Engineer: The target is a DUF218 domain-containing protein from Actinomycetes, possibly just one domain of it, and our nanobody faces a mostly helical site.

Target: MTAARAVLYPKVDSPGQVNAVVVVAGAADDRYVYARHLAETGVADRVLVSQPSPSGDKSYSASINAYCANSPVVARDGRRIQIECFEPDVSTTEGEATDATRIARERGYDSLLVVTYWGHVSRVRIYFEQCFDGPVYVTDTPRPLSKSRKDALLHETGGYFKAFLKPAC

Starting nanobody: QVQLVESGGGLVQAGGSLRLSCAASGSTSNIYAMGWYRQAPGKQRDFLAVIDYYGAANYADSVKGRFTISRDNAKNTAYLQMNSLKVEDTAVYYCAAQDVFSSDFDYWGQGTQVTVSS

In silico complex, binder last:
């Protein structure tokens, strides 16, 4: 029941279908490839991608920019996968949650699947659930980020606790 | 900058089997899917099979049940197992790879000849 337990042992979801997959910004893992896989296999026809201002890893920003520039992508079954990128007003998890859920409401989406890395799942869920009235599902990626459990605890435990005390919405 | 190299082609008797390999090298981190196409003389290039990074596969109706695509992500290699081969399967077989941001295949190998004799 501790914040550390929530970081290390998050609840990971596998919904069959949602209105949109949301990819939050982060590290160089397979989240963008996995989001494409989810869309291709019918989990959603929409992908919302957080595209924060370029200020970090330039190679990672280039991949996001390329992904955002190629909408729509035509799936093998002929469905059009709409990729909508947004620049969060505040480059934090809270800002991503507020802006992604605002877009979701504007588009009439009833359900979301958020993709992030394993250590971030629980904090992301809290912020998105604070800001969105419909079901929010959260998953990590099948190819785990090479990040120590100690480092994840240091970065995520305080933020997880803070999310309860200072809601984004 | 992805390079694709096919191997495993050759001559095989009708009813036989052959396994093609396609090794990808270079900047492979954004490769979403790998696939196989073929082209017989005087014909258009035909889609055969595709597999994504996570193992989801799709096949052309003409090869369902006879061909199986698989992938070894540690080796960046895709395979096409071809069973119950027919003379009509004679063609140049091409490996292809698709970036996560594309609707089409972006990278192509040079091709490997498969000849099925009666």
């Amino acid at each position: 029941m501790t914040a550390a337990r929530a970081v290390l042992y998050p609840k990971v979801d596998s919904p069959g279908q949602v209105n949109a997959v949301v990819v939050v910004a982060g590290a160089a893992d397979d989240r963008y490839v996995y989001a494409r896989h989810l869309a291709e296999t019918g989990v959603a026809d929409r992908v919302l991608v957080s595209q924060p201002s370029p200020s970090g890893d330039k190679s990672y920003s280039a991949s996001i920019n390329a992904y955002c520039a190629n909408s729509p992508v035509v799936a093998r079954d002929g469905r059009r996968i709409q990729i909508e990128c947004f620049e969060p007003d505040v480059s934090t998890t809270e800002g991503e949650a507020t802006d992604a859920t605002r877009i979701a409401r504007e588009r009439g989406y009833d359900s979301l699947l958020v993709v992030t890395y394993w250590g971030h799942v629980s904090r992301v869920r809290i912020y998105f659930e604070q800001c969105f009235d419909g079901p929010v599902y959260v998953t990590d990626t099948p190819r785990p980020l090479s990040k120590s459990r100690k480092d994840a605890l240091l970065h995520e435990t305080g933020g997880y606790f803070k999310a309860f005390l200072k809601p984004a919405c | 900058q992805v390079q694709l190299v096919e191997s495993g082609g050759g001559l095989v008797q009708a009813g036989g089997s052959l396994r093609l390999s396609c090794a990808a090298s270079g900047s492979t981190s954004n490769i979403y899917a790998m696939g196989w196409y073929r082209q017989a003389p005087g014909k258009q290039r035909d889609f055969l099979a595709v597999i994504d990074y996570y193992g989801a596969a799709n096949y052309a109706d003409s090869v369902k049940g006879r061909f199986t695509i698989s992938r070894d992500n540690a080796k960046n290699t895709a395979y096409l197992q071809m069973n119950s081969l027919k003379v009509e399967d004679t063609a140049v077989y091409y490996c292809a790879a698709q970036d996560v941001f594309s609707s089409d295949f972006d990278y192509w190998g040079q091709g490997t000849q498969v000849t099925v004799s009666s």

Analyst: The site spans helical residues from Asp30 to Thr41 and Ser63 to Asn70, plus loop residues Arg76, Pro142 and Arg143. Numbering is sequential along each chain, with no antibody scheme. All structures and binding effects here are computed, not measured.

Engineer: Each step starts from the best design so far, the incumbent. Is N30S worse at binding than the starting design?

Analyst: Yes, it is predicted to be worse. In CDR1, Asn30 grazes target Ser63, while serine grazes target Val33. The cost may be indirect: binder Tyr54 and Ser103 lose hydrogen bonds to the target backbone at Tyr34 and Val74.

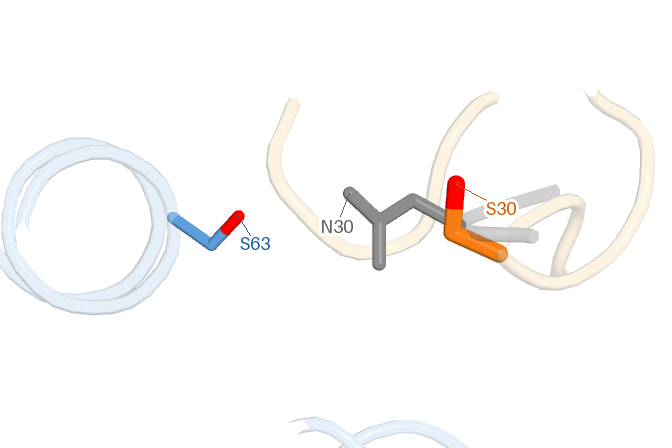
N30S near target Ser63, with the old side chain gray, the new one orange and the target blue. Each close-up shows one of several predicted models, with close polar atoms joined by dashes; the text goes by what most predictions agree on, which may be fewer bonds.

Engineer: What happens to binding with Y54R?

Analyst: Predicted binding gets far weaker. Tyr54 in CDR2 hydrogen-bonds to target Asp30 and the Tyr34 backbone, and nestles against Val33, Tyr34, His37 and Pro142. The arginine variant has no reliable placement, which suggests a flexible, charged chain cannot replace that ring.

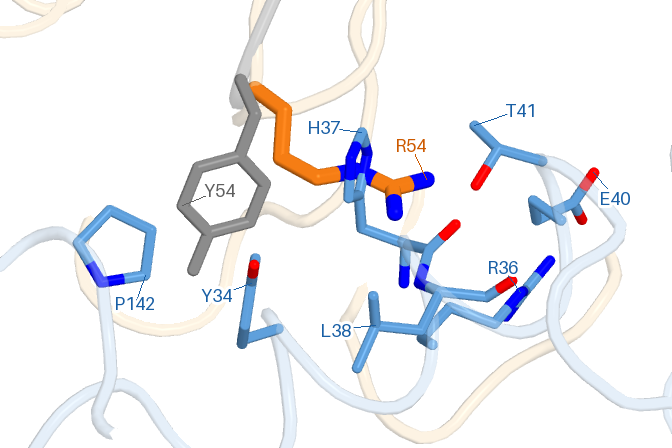
Y54R overlaid on the incumbent's pose, near target Tyr34, His37 and Pro142.

Engineer: Does N30I+Y54R sacrifice binding strength?

Analyst: Yes, a great deal in the prediction. Again the binding geometry is uncertain, so there are no new contacts to interpret. Isoleucine at the peripheral binder position 30 does not rescue Y54R.

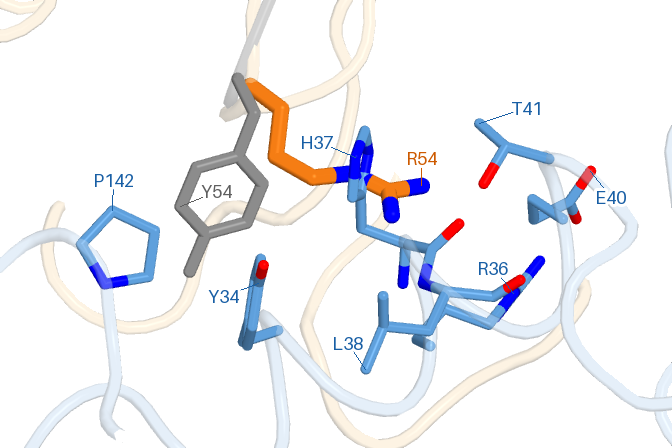
Y54R from N30I+Y54R, overlaid on the incumbent's pose near target Tyr34, His37 and Pro142.

Engineer: Is Y54W a gain or a loss, in your view?

Analyst: A large predicted loss. Tryptophan rests against the same four target residues but makes neither hydrogen bond. Aromatic packing alone appears insufficient.

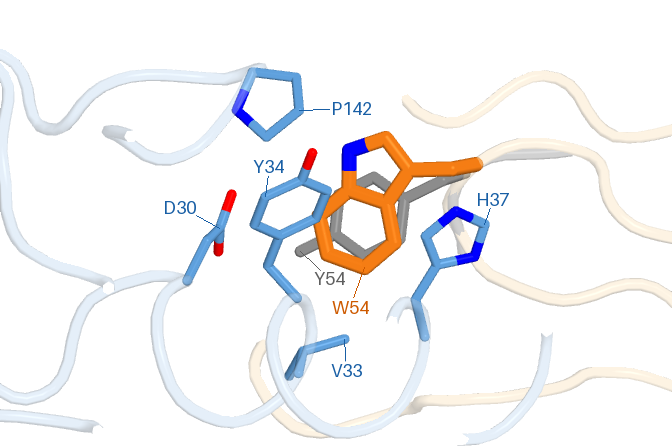
Y54W among target Asp30, Val33, Tyr34, His37 and Pro142.

Engineer: Should F101N keep, gain or lose binding?

Analyst: It is expected to keep it. Phe101 in CDR3 lies against target Ala66, Tyr67 and Asn70. Asparagine retains the first two contacts and hydrogen-bonds to the Tyr67 backbone, perhaps offsetting the lost ring. The incumbent keeps Phe101.

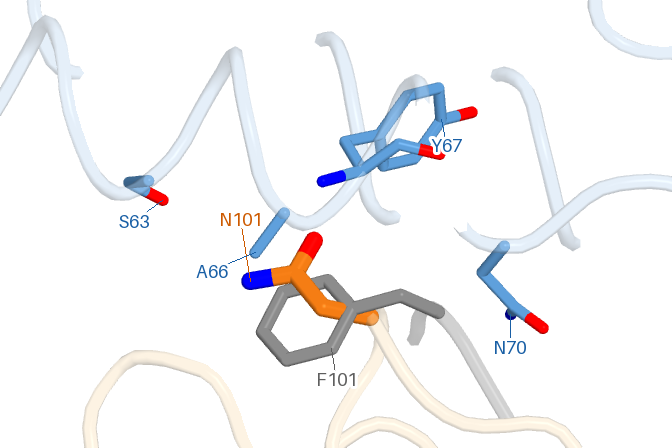
F101N beside target Ser63, Ala66, Tyr67 and Asn70.

Engineer: Is Y32L+N58H worse at binding than the incumbent?

Analyst: No, it is predicted to be better, and both mutations carry forward. Binder Tyr32 in CDR1 touches target Arg36, His37 and Glu40, whereas leucine keeps only Arg36. In CDR2, His58 settles against target Arg76, which Asn58 only brushes.

The backbones of binder Ser29 and Ser102 gain hydrogen bonds to target Arg143 and Asn70, and Phe101 meets the target's own Tyr32. Meanwhile, binder Tyr54 loses its Val33 contact and Tyr34 backbone bond, and Gln98 its bond to Arg76. The interface seems to readjust, and neither mutation can be credited alone.

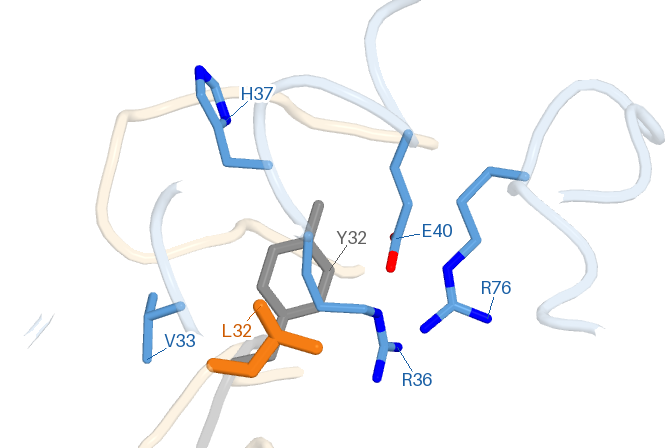
Y32L near target Val33, Arg36, His37, Glu40 and Arg76.

Engineer: What happens if we go with D52Y+Y53R?

Analyst: Modelled binding gets weaker. In CDR2, Asp52 hydrogen-bonds to target His37; tyrosine instead bonds to Glu40 and contacts Thr41 and Arg76. Binder Tyr53 leans on target Arg143, so arginine there puts two positive charges together. Ser102 also loses its bond to target Asn70. Repulsion and lost bonds could both contribute.

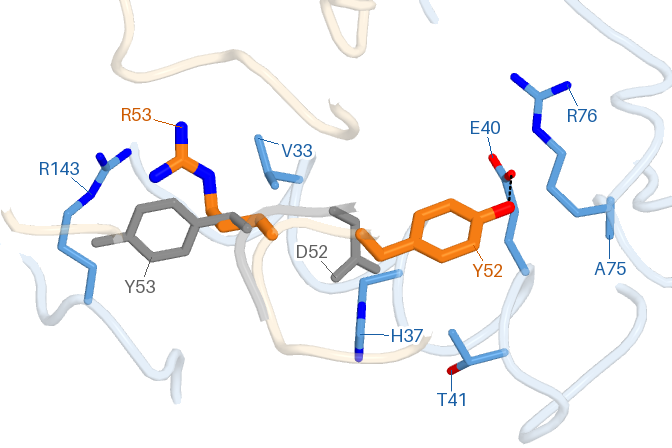
D52Y+Y53R near target His37, Glu40, Thr41, Arg76 and Arg143.

Engineer: Does Y53M+F101H sacrifice binding strength?

Analyst: Yes, predicted strength falls sharply. In the incumbent, Tyr53 contacts target Arg143, and Phe101 contacts target Tyr32, Ser63 and Tyr67. The variant cannot be placed with confidence, so contacts cannot tell us which mutation is responsible.

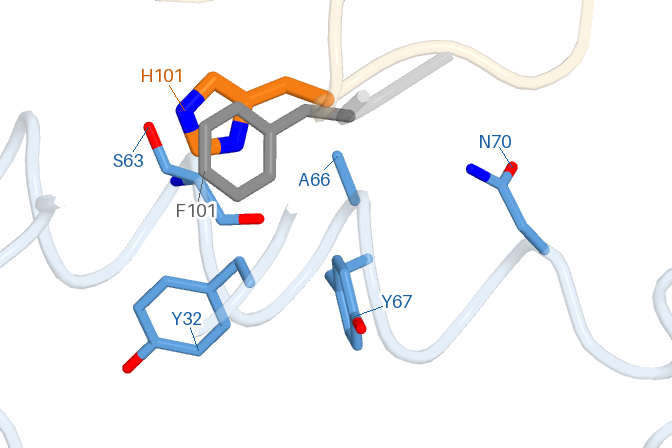
F101H overlaid on the incumbent's pose, near target Tyr32, Ser63 and Tyr67.

Engineer: Would you call Y54F a gain or a loss?

Analyst: A large loss, as modelled. Phenylalanine preserves the ring's packing and even reaches target Val33, but cannot hydrogen-bond to target Asp30. Since only the hydroxyl is removed, that bond looks central.

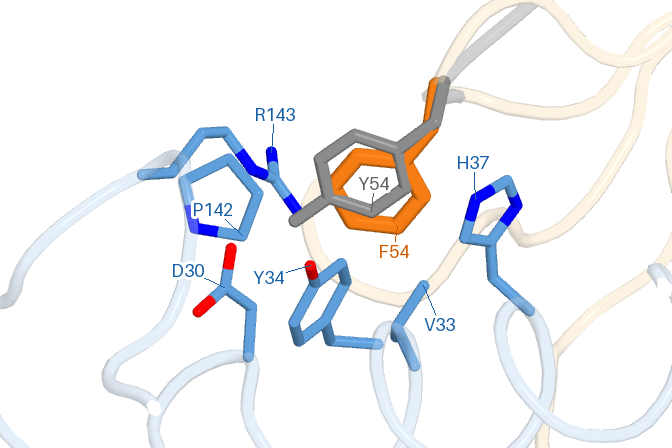
Y54F among target Asp30, Val33, Tyr34, His37 and Pro142.

Engineer: Is D52F expected to keep, gain or lose binding?

Analyst: It is expected to lose binding. Phenylalanine gives up the hydrogen bond and packing with target His37 and only skims Glu40. Binder Tyr54 regains target Val33, while His58 and the Phe101 backbone gain bonds to target Arg76 and Asn70, apparently without compensating. Both replacements of Asp52 lose the His37 bond, which suggests it matters.

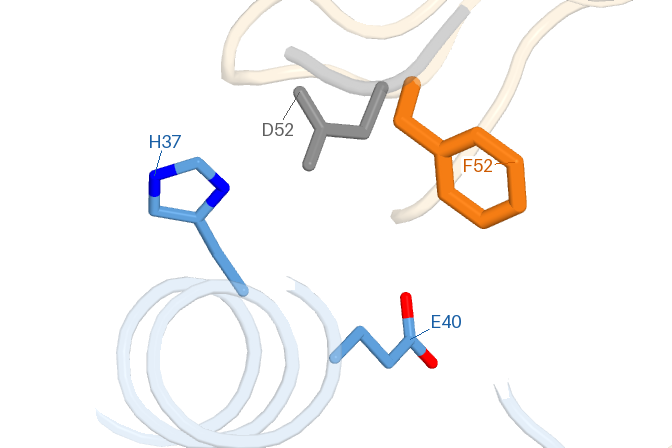
D52F beside target His37 and Glu40.

Engineer: Is A33S+Q98E worse at binding than the incumbent?

Analyst: No, predicted binding is better, and both mutations stay. In CDR3, Gln98 hardly reaches target Arg36 and Arg76, whereas glutamate forms a salt bridge with Arg36. Binder Tyr54 also recovers its contact with target Val33 and its Tyr34 backbone bond. Binder position 33, in CDR1, makes no lasting contact either way. The charge pairing is a plausible cause, but neither mutation is tried alone.

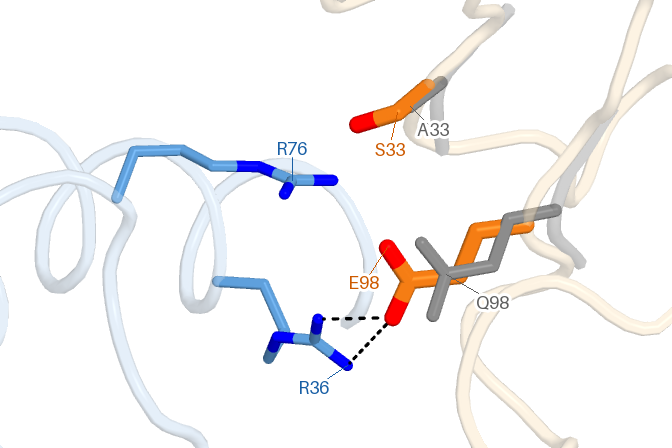
A33S+Q98E with target Arg36 and Arg76.

Engineer: What happens to binding with Y53H+Y54F?

Analyst: It is predicted to get far weaker. His53 still meets target Arg143 and Phe54 keeps its packing, but the hydrogen bonds to target Asp30 and Tyr34 vanish. Binder Ser29 also loses its bond to Arg143, and Leu32 a contact with target Val33. Given Y54F alone, the missing hydroxyl could account for the drop.

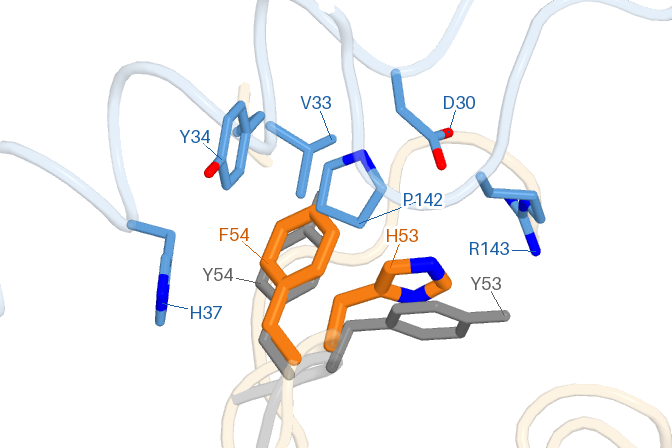
Y53H+Y54F near target Asp30, Tyr34, His37, Pro142 and Arg143.

Engineer: Does Y53I sacrifice binding strength?

Analyst: No, computed strength improves, and Ile53 joins the incumbent. Like tyrosine, it sits against target Arg143. Binder Leu32 gains contact with target His37, and the Val100 backbone bonds to target Asn70, although Glu98 now lies near the similarly charged target Glu40. The smaller, branched side chain may let the loops seat better.

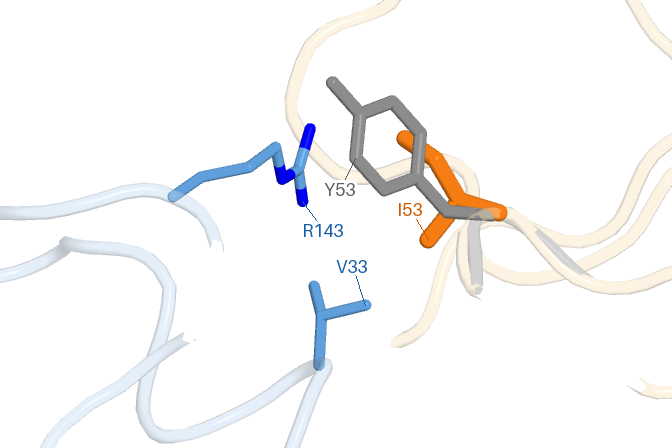
Y53I beside target Val33 and Arg143.

Engineer: Do you see A56G as a gain or a loss?

Analyst: A large predicted loss. Ala56 in CDR2 only brushes target His37 and Thr41, and glycine makes no stable contact. Nearby, however, binder Tyr54 loses its packing against target Asp30 and its Tyr34 backbone bond. Glycine may loosen the loop that positions it.

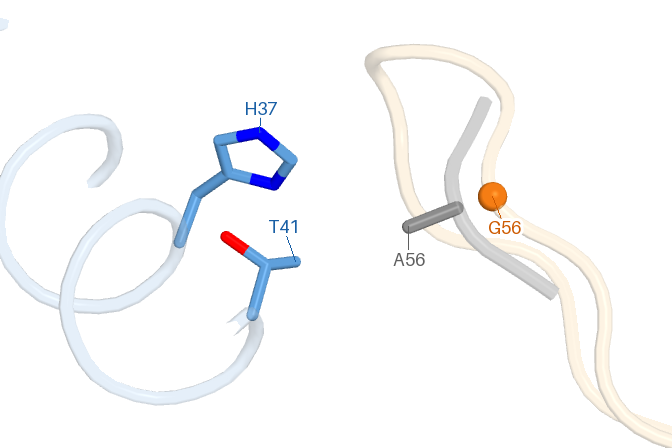
A56G near target His37 and Thr41.

Engineer: Should L32E keep, gain or lose binding?

Analyst: It is expected to lose a great deal. Leu32 contacts target Val33, Arg36 and His37; glutamate keeps only Val33 and approaches Glu40, probably causing repulsion. Binder Tyr54 again loses its Asp30 packing and Tyr34 backbone bond. Binder Glu98 is no longer close to Glu40, but any relief seems too small.

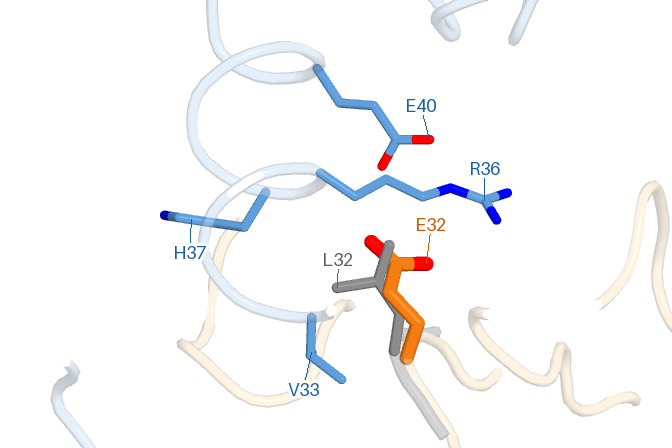
L32E among target Val33, Arg36, His37 and Glu40.

Engineer: Which design is best overall?

Analyst: The incumbent, carrying Y32L+A33S+Y53I+N58H+Q98E. It is predicted to bind far better than the start, with a confidently modelled interface.

Final nanobody: QVQLVESGGGLVQAGGSLRLSCAASGSTSNILSMGWYRQAPGKQRDFLAVIDIYGAAHYADSVKGRFTISRDNAKNTAYLQMNSLKVEDTAVYYCAAEDVFSSDFDYWGQGTQVTVSS

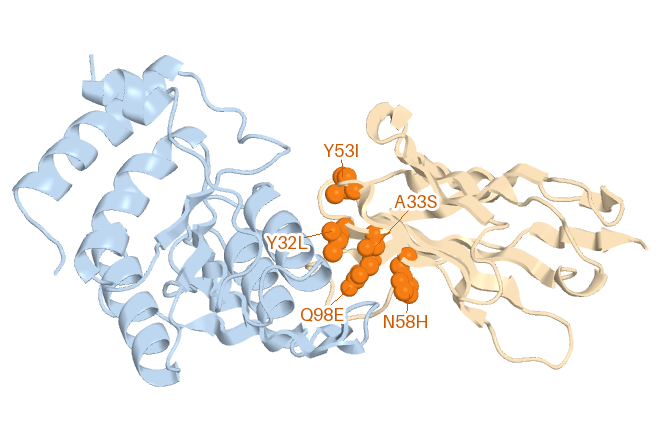
The final complex, with the target pale blue, the binder pale orange and side chains that differ from the start as orange spheres.

Engineer: What does this target want from a binder?

Analyst: Above all, the predictions favor tyrosine at binder position 54, its ring against target Val33, Tyr34, His37 and Pro142 and its hydroxyl bonding to Asp30. Around it, they favor Asp52 as a polar partner for target His37, a compact hydrophobic Ile53 against target Arg143, and alanine over glycine at 56.

They also favor a nonpolar Leu32 on the target helix, the His58 ring against target Arg76, and an acidic Glu98 opposite target Arg36, though each arrives in a paired mutation. Binder Val100 and Phe101 cover target Tyr67, with asparagine tolerated at 101 in the starting design. Backbone bonds to target Asn70 and Arg143 complete the interface.

The predictions argue against replacing binder Tyr54, putting bulky aromatics at 52, or placing negative charge at 32, and less clearly against positive charge at 53. Even binder residues with little direct contact, such as Asn30 and Ala56, deserve care, because changing them may unsettle Tyr54.